Side-chain changes in a nanobody against the protease Prp

The target was ribosomal processing cysteine protease Prp from a Bacillota bacterium: MIEIKVKRDNKGNPVNIEIQGHALFAPHGNDIVCAAVSVLTQTIIFALEDLVGLKLPVKMEEGYLLIAPPAKMGKEQEEKCHLLLETMLLGLEETAKAYPRYILFKD

The starting nanobody, numbered sequentially along its chain, was: QVQLQESGGGLVQAGGSLRLSCAASGSISILFTATWYRQAPGKQREWVATMLIIFFKKYASSVEGRFTLSRDNAKNTVYLQMNSLKPEDTAVYYCNLSRLRDDYWGQGTQVTVSS

Here is the predicted structure of the unmutated complex.
Amino acid sequence: MIEIKVKRDNKGNPVNIEIQGHALFAPHGNDIVCAAVSVLTQTIIFALEDLVGLKLPVKMEEGYLLIAPPAKMGKEQEEKCHLLLETMLLGLEETAKAYPRYILFKD
Amino acid sequence: QVQLQESGGGLVQAGGSLRLSCAASGSISILFTATWYRQAPGKQREWVATMLIIFFKKYASSVEGRFTLSRDNAKNTVYLQMNSLKPEDTAVYYCNLSRLRDDYWGQGTQVTVSS
């Protein structure tokens, strides 16, 4: 199971996104749930760094990912960052609806 | 700008093991998709294995179960552990680190597996 924990500030913006575990949907290399989560998260990290120009504090280990917005952003960068993170979460939520036994959003 | 240094190749008997390393120099993060390719003499380059930055790894069928990708963030290094080596694994192995607009290659490391 992949577990997703989102912390939000008082304006509802994501300030901490933690993703951990493995879906165990299929054998390694054929796990489409792990592949979907990996591509969604990787794409947004790359977009934030390469397209928006933000240096993301990302912690990554085997079966673990922690993403947070950088502490300092311009106004346009902040808007793009929030949009991209919400887009990532939207994709993860839709994936979880399709695979409810393999992805869990936690409080 | 970014330099990749591959190492760990060499001569080994069939059934043996080698660990290839791909180290990135400079101030870059290792937040790259990591891919290993290999090219034997007179053959086209073939894909060996890919690791996305999180969770997902995939191997060519010819190496699955014998080769393992890993990364060490503290050392800014990607590894290919090769076990149960066969003569047909003899090739120059190339490391590729890529993301959206960046694509970095090493010069290759020779792996020779004798029977």

All structures and effects described here came from computation, not from experiment.

The first variant, L52F/F55S/F56I/Y59S, was predicted to be highly unfavorable for binding. All four changes lay in the binder's CDR2, where Leu52 had rested against the target's Ser38 and Gln42, Phe55 against Ile19, Val37 and Gly63, Phe56 against Gly29 and Ala35, and Tyr59 against His28. The variant could not be placed reliably, but losing three aromatic rings plausibly cost much nonpolar contact. The starting design remained the template, the best design so far.

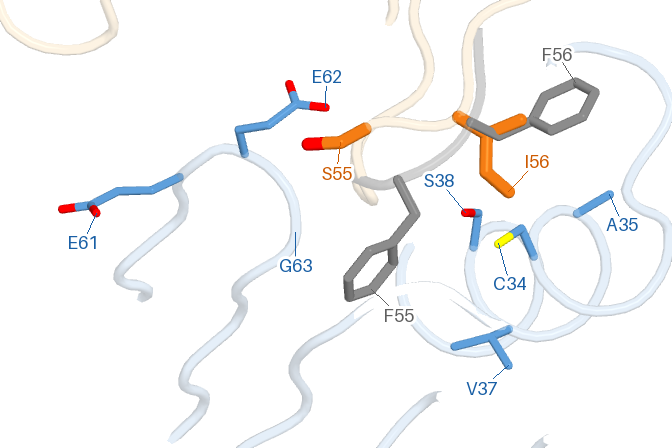
F55S and F56I, laid onto the earlier pose near the target's Ala35, Val37 and Gly63, with old side chains gray, new ones orange and target residues blue. These views use one predicted model apiece and draw its polar contacts as dashes; some don't hold up in repeat predictions, and the text doesn't count them.

From what the model said, L31F/K57L/Y59K likely diminished binding. In the template, Leu31 of CDR1 touched the target's Met60, Lys57 formed a salt bridge with its Glu62, and Tyr59 met its His28. Leucine cannot keep a salt bridge, which may have mattered, although the new contacts were uncertain.

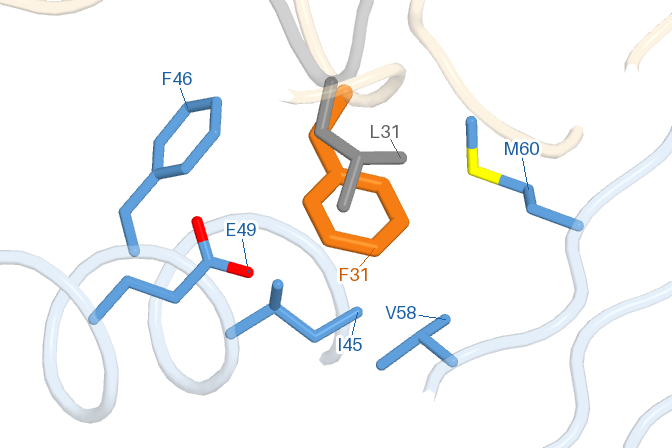
L31F near the target's Ile45, Phe46 and Met60.

With I53L/I54V/L100S in place, the binder was predicted to roughly match the template, which was kept. Leu53 lay against the target's Thr41, Gln42 and Met60, without the backbone hydrogen bond Ile53 had made to Gln42. The shorter Val54 traded a hydrogen bond to the target's Ser38 for a backbone-to-backbone one with Gly63. In CDR3, Ser100 lost leucine's contacts with the target's Asp50 and Leu51. Gains and losses seemed to cancel.

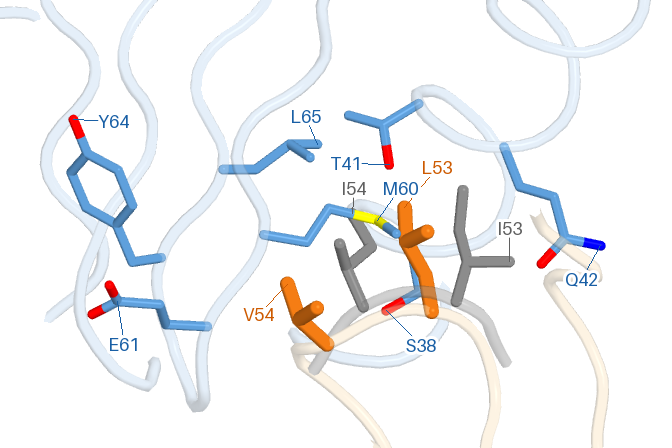
I54V and I53L beside the target's Thr41, Gln42, Met60 and Glu61.

The predicted effect of L31S/I53L/R101L was unfavorable. The binder's Leu31 and Ile53 had both touched the target's Met60, while Arg101 in CDR3 had only grazed Asp50 and Leu51. Serine offered less nonpolar surface at position 31, but without a dependable pose the cause stayed unclear.

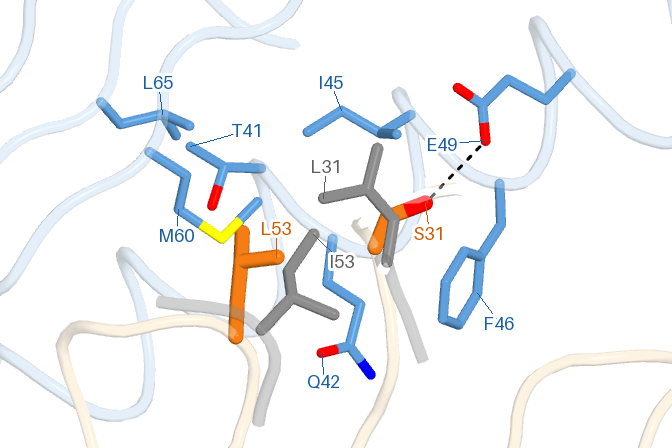
I53L and L31S near the target's Gln42, Ile45 and Met60.

According to the model, I54V/K57R/R99S/L100S likely weakened binding. The binder's Arg99 had lain against the target's Phe46 and formed salt bridges with Glu49 and Asp50, with Leu100 alongside. Two serines removed both charge and bulk from this patch, while arginine kept the charge at position 57. No trustworthy structure emerged to show which change mattered.

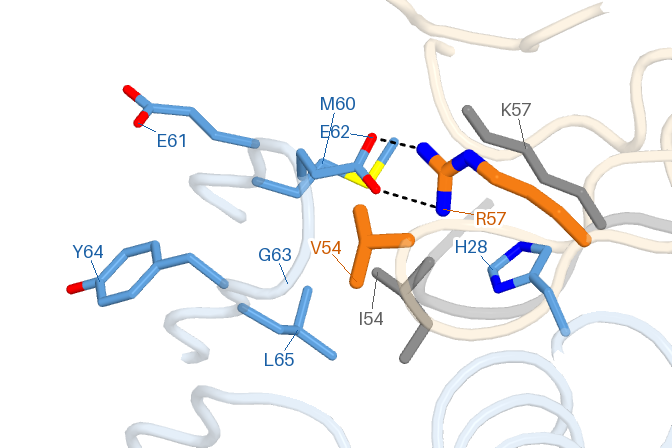
I54V and K57R near the target's Met60, Glu62 and Gly63.

Carrying L52M/I54V/R99G, the binder appeared to bind about as well as the template in the prediction, and the template stayed. The pose shifted: Met52 reached the target's Cys34 and Ala35, Val54 again bonded to the Gly63 backbone, and the binder's Thr33 and Ile53 lost their hydrogen bonds to Gln42. Gly99 gave up arginine's salt bridges, suggesting that they were dispensable, at least in this pose.

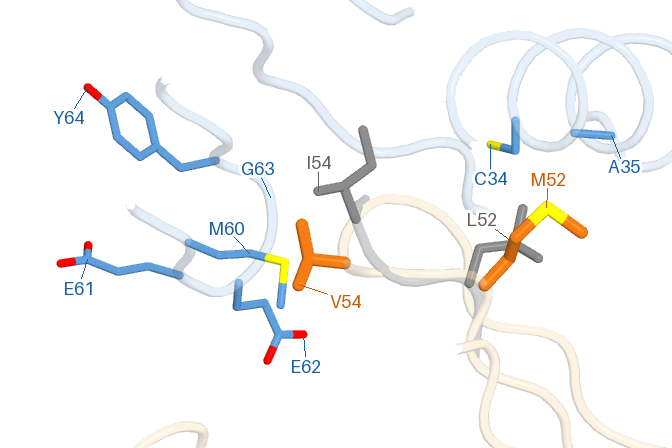
I54V and L52M, with the old binder laid onto the new pose, near the target's Cys34, Ala35 and Gly63.

L31I/I53L/K57R/R99A was computed to be unfavorable for binding. It reshaped two binder side chains beside the target's Met60, altered the partner of Glu62 and removed the charge facing Glu49 and Asp50. Three of the changes were conservative, yet the model found no convincing placement, so contacts could not explain the result.

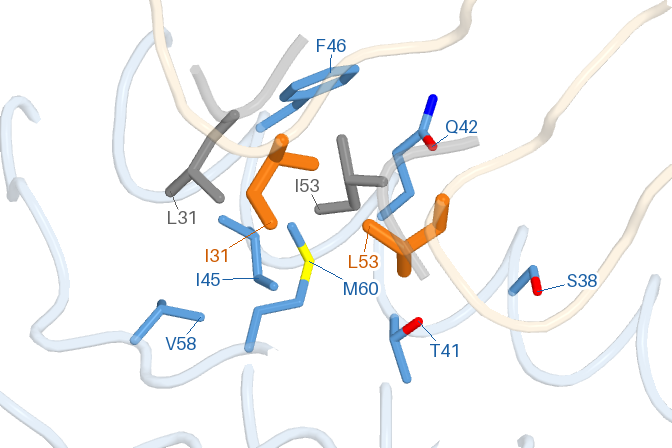
L31I and I53L near the target's Gln42, Phe46 and Met60.

The model indicated that L31G/I53L/I54V/R99A likely enhanced binding greatly, and this variant became the template. Gly31 exchanged leucine's contact with the target's Met60 for a backbone hydrogen bond to Gln42. Leu53 fitted against Thr41, Gln42, Ile45 and Met60, Val54 bonded to the Gly63 backbone, and Ala99 still touched Phe46. The binder's Ser29 also gained contact with Phe46 and a hydrogen bond to Glu49.

Glycine may have let CDR1 settle closer to the target's helix. Since I53L/I54V had made little difference alongside L100S, the gain seemed to depend on the combination.

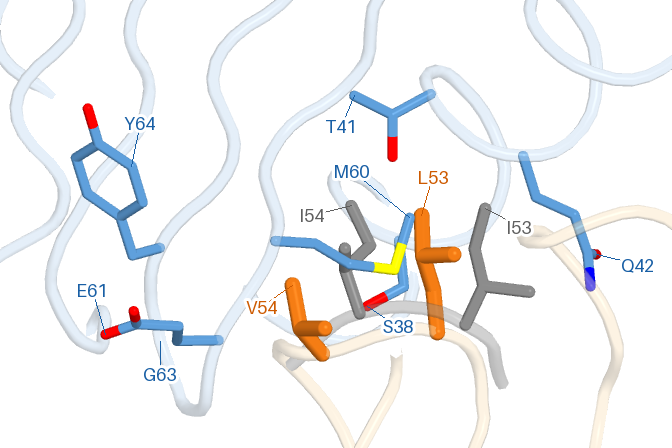
I54V and I53L beside the target's Thr41, Gln42, Met60 and Gly63.

With V54E/F56I/L100R, the binder was predicted to fall far short of the new template, and its position was uncertain. Glu54 introduced a negative charge where valine had touched the target's Met60 and acidic Glu61, a likely mismatch. Ile56 removed a ring that had covered Gly29, Cys34 and Ala35. Arg100 might have paired with the target's Asp50, but any such benefit did not rescue the set.

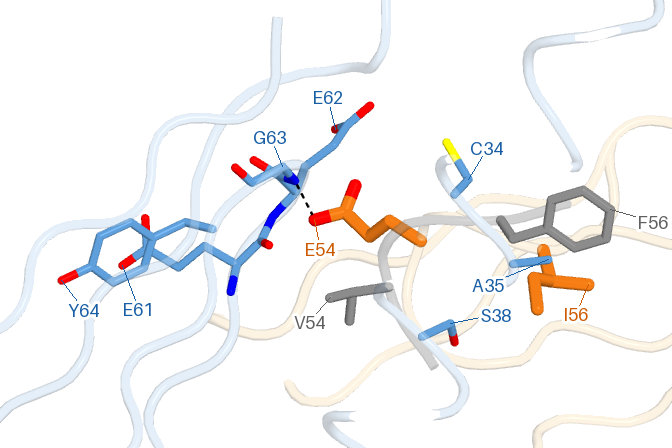
V54E and F56I near the target's Cys34, Ala35, Glu61 and Glu62.

For I30V/G31V/K58L/A99Y, the computed effect was unfavorable. Val30 and Leu58 kept their predecessors' contacts with the target's Met60 and Gly29, and Tyr99 added a hydrogen bond to Glu49. Val31 lay against the target's Gln42, Ile45, Phe46 and Val58, but glycine's hydrogen bond was gone, as were the binder's Ser29 contacts and the bond from Leu52 to Ser38. The added bulk may have displaced more useful interactions than it created.

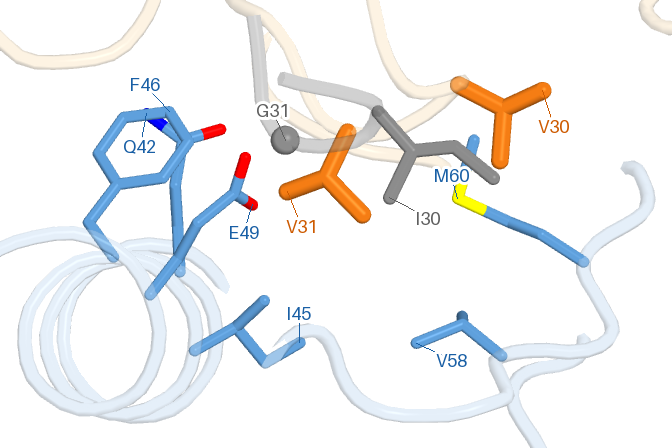
G31V and I30V beside the target's Gln42, Phe46, Val58 and Met60.

By the model's account, G31V/L53M/V54T/F55L likely diminished binding sharply. In the template, the binder's Phe55 had spread across the target's Ile19, Gln20, Val37, Ser38, Gly63, Tyr64 and Leu65, a surface leucine would probably cover less fully. The set also replaced Gly31, put a more flexible chain at position 53 and made position 54 polar. No reliable complex was available to separate these effects.

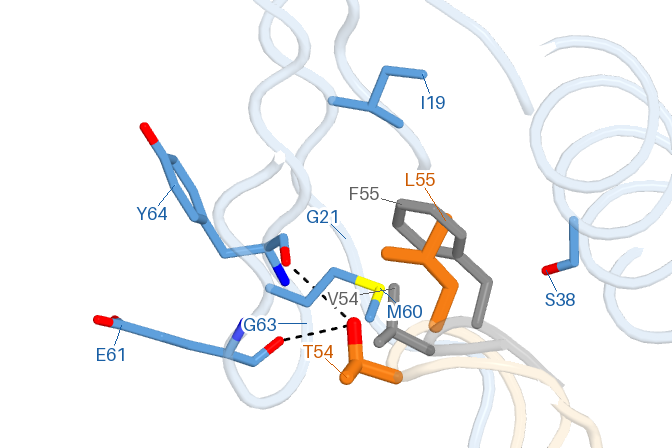
F55L and V54T near the target's Ile19, Ser38, Met60 and Gly63.

Once L52S/L53V/L100H was introduced, the binder was expected to underperform the template by a wide margin. Ser52 kept the backbone hydrogen bond to the target's Ser38 but lost leucine's packing with Ser38 and Val39. Val53 no longer reached Thr41 or Ile45, and the binder's Phe55 lost its bond to Ser38. His100 formed hydrogen bonds with the target's Glu49 and Asp50, which apparently could not make up for a looser CDR2.

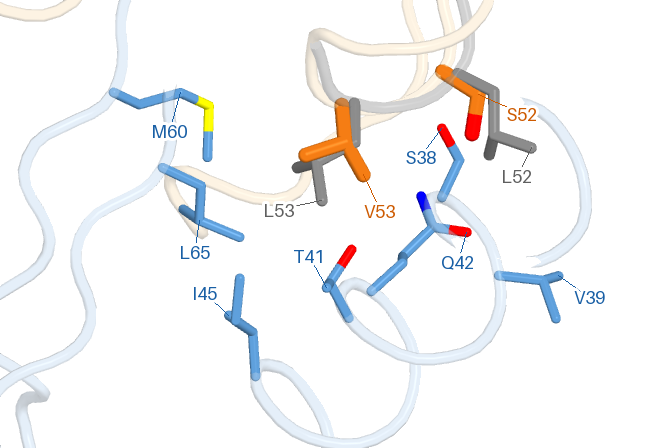
L53V and L52S beside the target's Ser38, Val39, Thr41 and Gln42.

L53R/V54I/K58R/L100T was predicted to be strongly unfavorable. Arg53 brought a long, charged side chain to the uncharged site around the target's Thr41, Ile45 and Met60, where burying it would probably be costly. The other changes restored the starting Ile54 and altered the binder residues facing Gly29 and Asp50. The pose was too uncertain to confirm this reading.

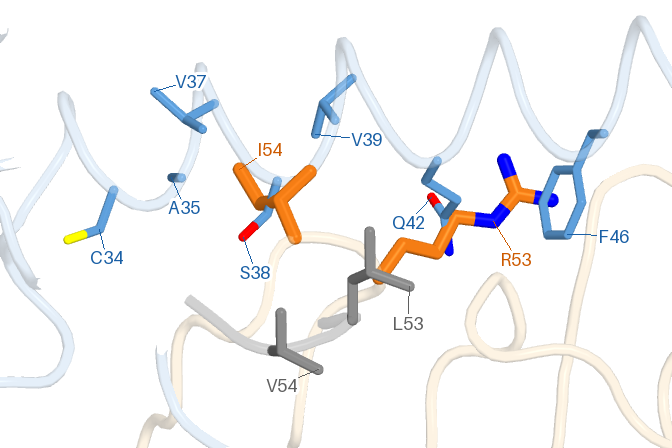
V54I and L53R, laid onto the earlier pose, near the target's Ser38, Val39 and Gln42.

From the model's output, I30G/S98R/L100S likely enhanced binding, and it became the template. Ser100 stayed against the target's Phe46 and formed a hydrogen bond to Asp50, a natural use for a hydroxyl beside an acid. Gly30 only brushed Met60, and Arg98, like serine before it, hardly reached Phe46. The binder's Met51 gained contact with Glu62, while its Asn73 lost a bond to the Met60 backbone. L100S had brought no overall gain in earlier combinations, so it could not be credited alone.

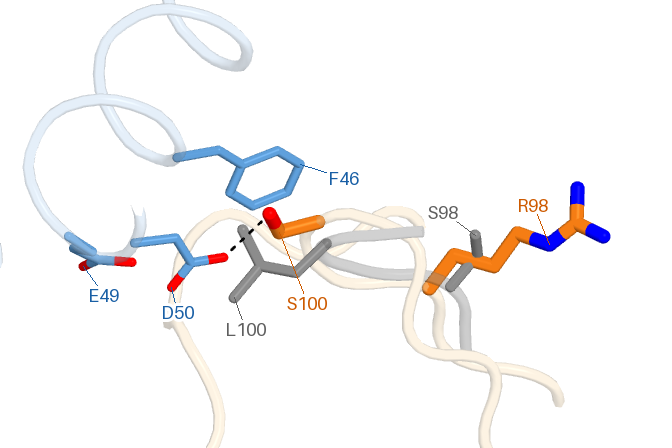
L100S and S98R near the target's Phe46, Glu49 and Asp50.

With G30L/V54A/F55Q/K58N in place, the binder appeared weaker than the template in the model. Gln55 kept only the target's Gly63 from phenylalanine's broad footprint, and Ala54 touched Met60 but lost the bond to Gly63. Leu30 made little contact, and Asn58 stayed against the target's Gly29. The thinner packing of CDR2 was the most plausible explanation.

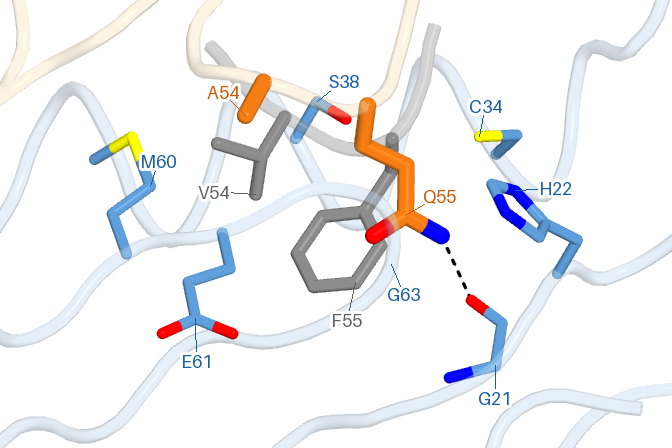
F55Q and V54A near the target's Ser38, Met60 and Gly63.

The computed effect of G31N/T33A/K57N was very unfavorable. In CDR1, the binder's Gly31 and Thr33 had both formed hydrogen bonds with the target's Gln42, while Lys57 paired with Glu62. Alanine lacks threonine's hydroxyl, and asparagine adds bulk at position 31 and removes the charge at 57. Any of these may have contributed, as the variant could not be positioned with confidence.

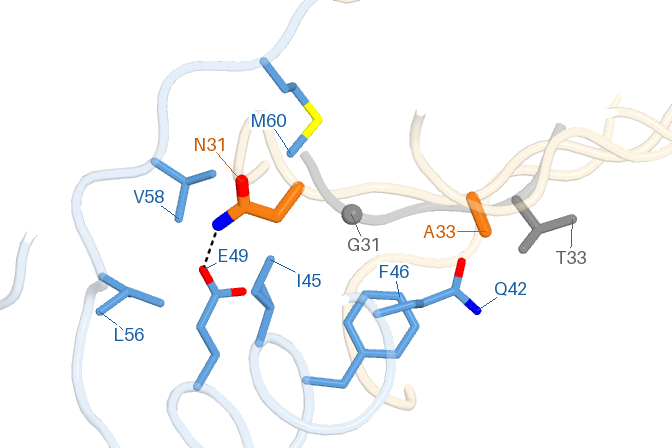
G31N and T33A near the target's Gln42, Ile45 and Phe46.

The best design overall carried I30G/L31G/I53L/I54V/S98R/R99A/L100S. It was predicted to bind far better than the start, with moderate confidence in the modelled interface.

Its sequence was: QVQLQESGGGLVQAGGSLRLSCAASGSISGGFTATWYRQAPGKQREWVATMLLVFFKKYASSVEGRFTLSRDNAKNTVYLQMNSLKPEDTAVYYCNLRASRDDYWGQGTQVTVSS

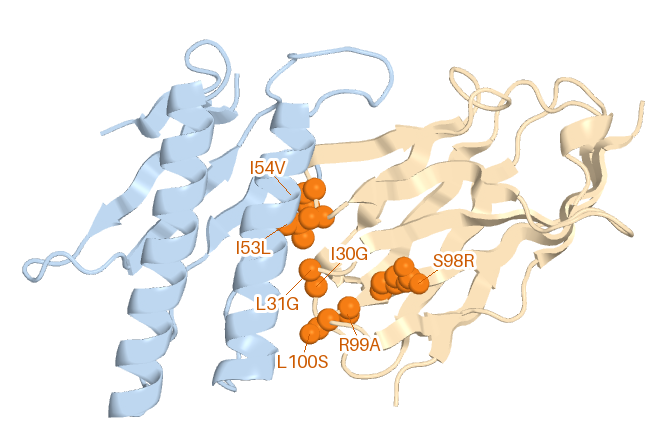
The final complex, with the target pale blue, the binder pale orange and side chains that differ from the start as orange spheres.

The predictions favored a binder anchored by a largely nonpolar CDR2: Leu52 against the target's Ser38 and Val39, Leu53 against Thr41, Gln42, Ile45 and Met60, and a compact Val54 whose backbone paired with Gly63. They favored aromatic rings at binder positions 55, over Ile19, Val37 and Leu65, and 56, over Gly29, Cys34 and Ala35. Around this core they preferred Gly31 and Thr33 bonding to the target's Gln42, Ser29 to Glu49, and Lys57 pairing with Glu62. Small residues at binder positions 99 and 100 sufficed near the target's Phe46 and Asp50.

The predictions disfavored variants that replaced either phenylalanine or Lys57, put a charge at 53 or 54, shrank the leucines at 52 and 53, or restored a side chain at 31. Extra polar contacts with the target's Glu49 and Asp50 did not offset losses elsewhere. Because every variant combined several changes, these preferences were inferred from sets and not established for single residues.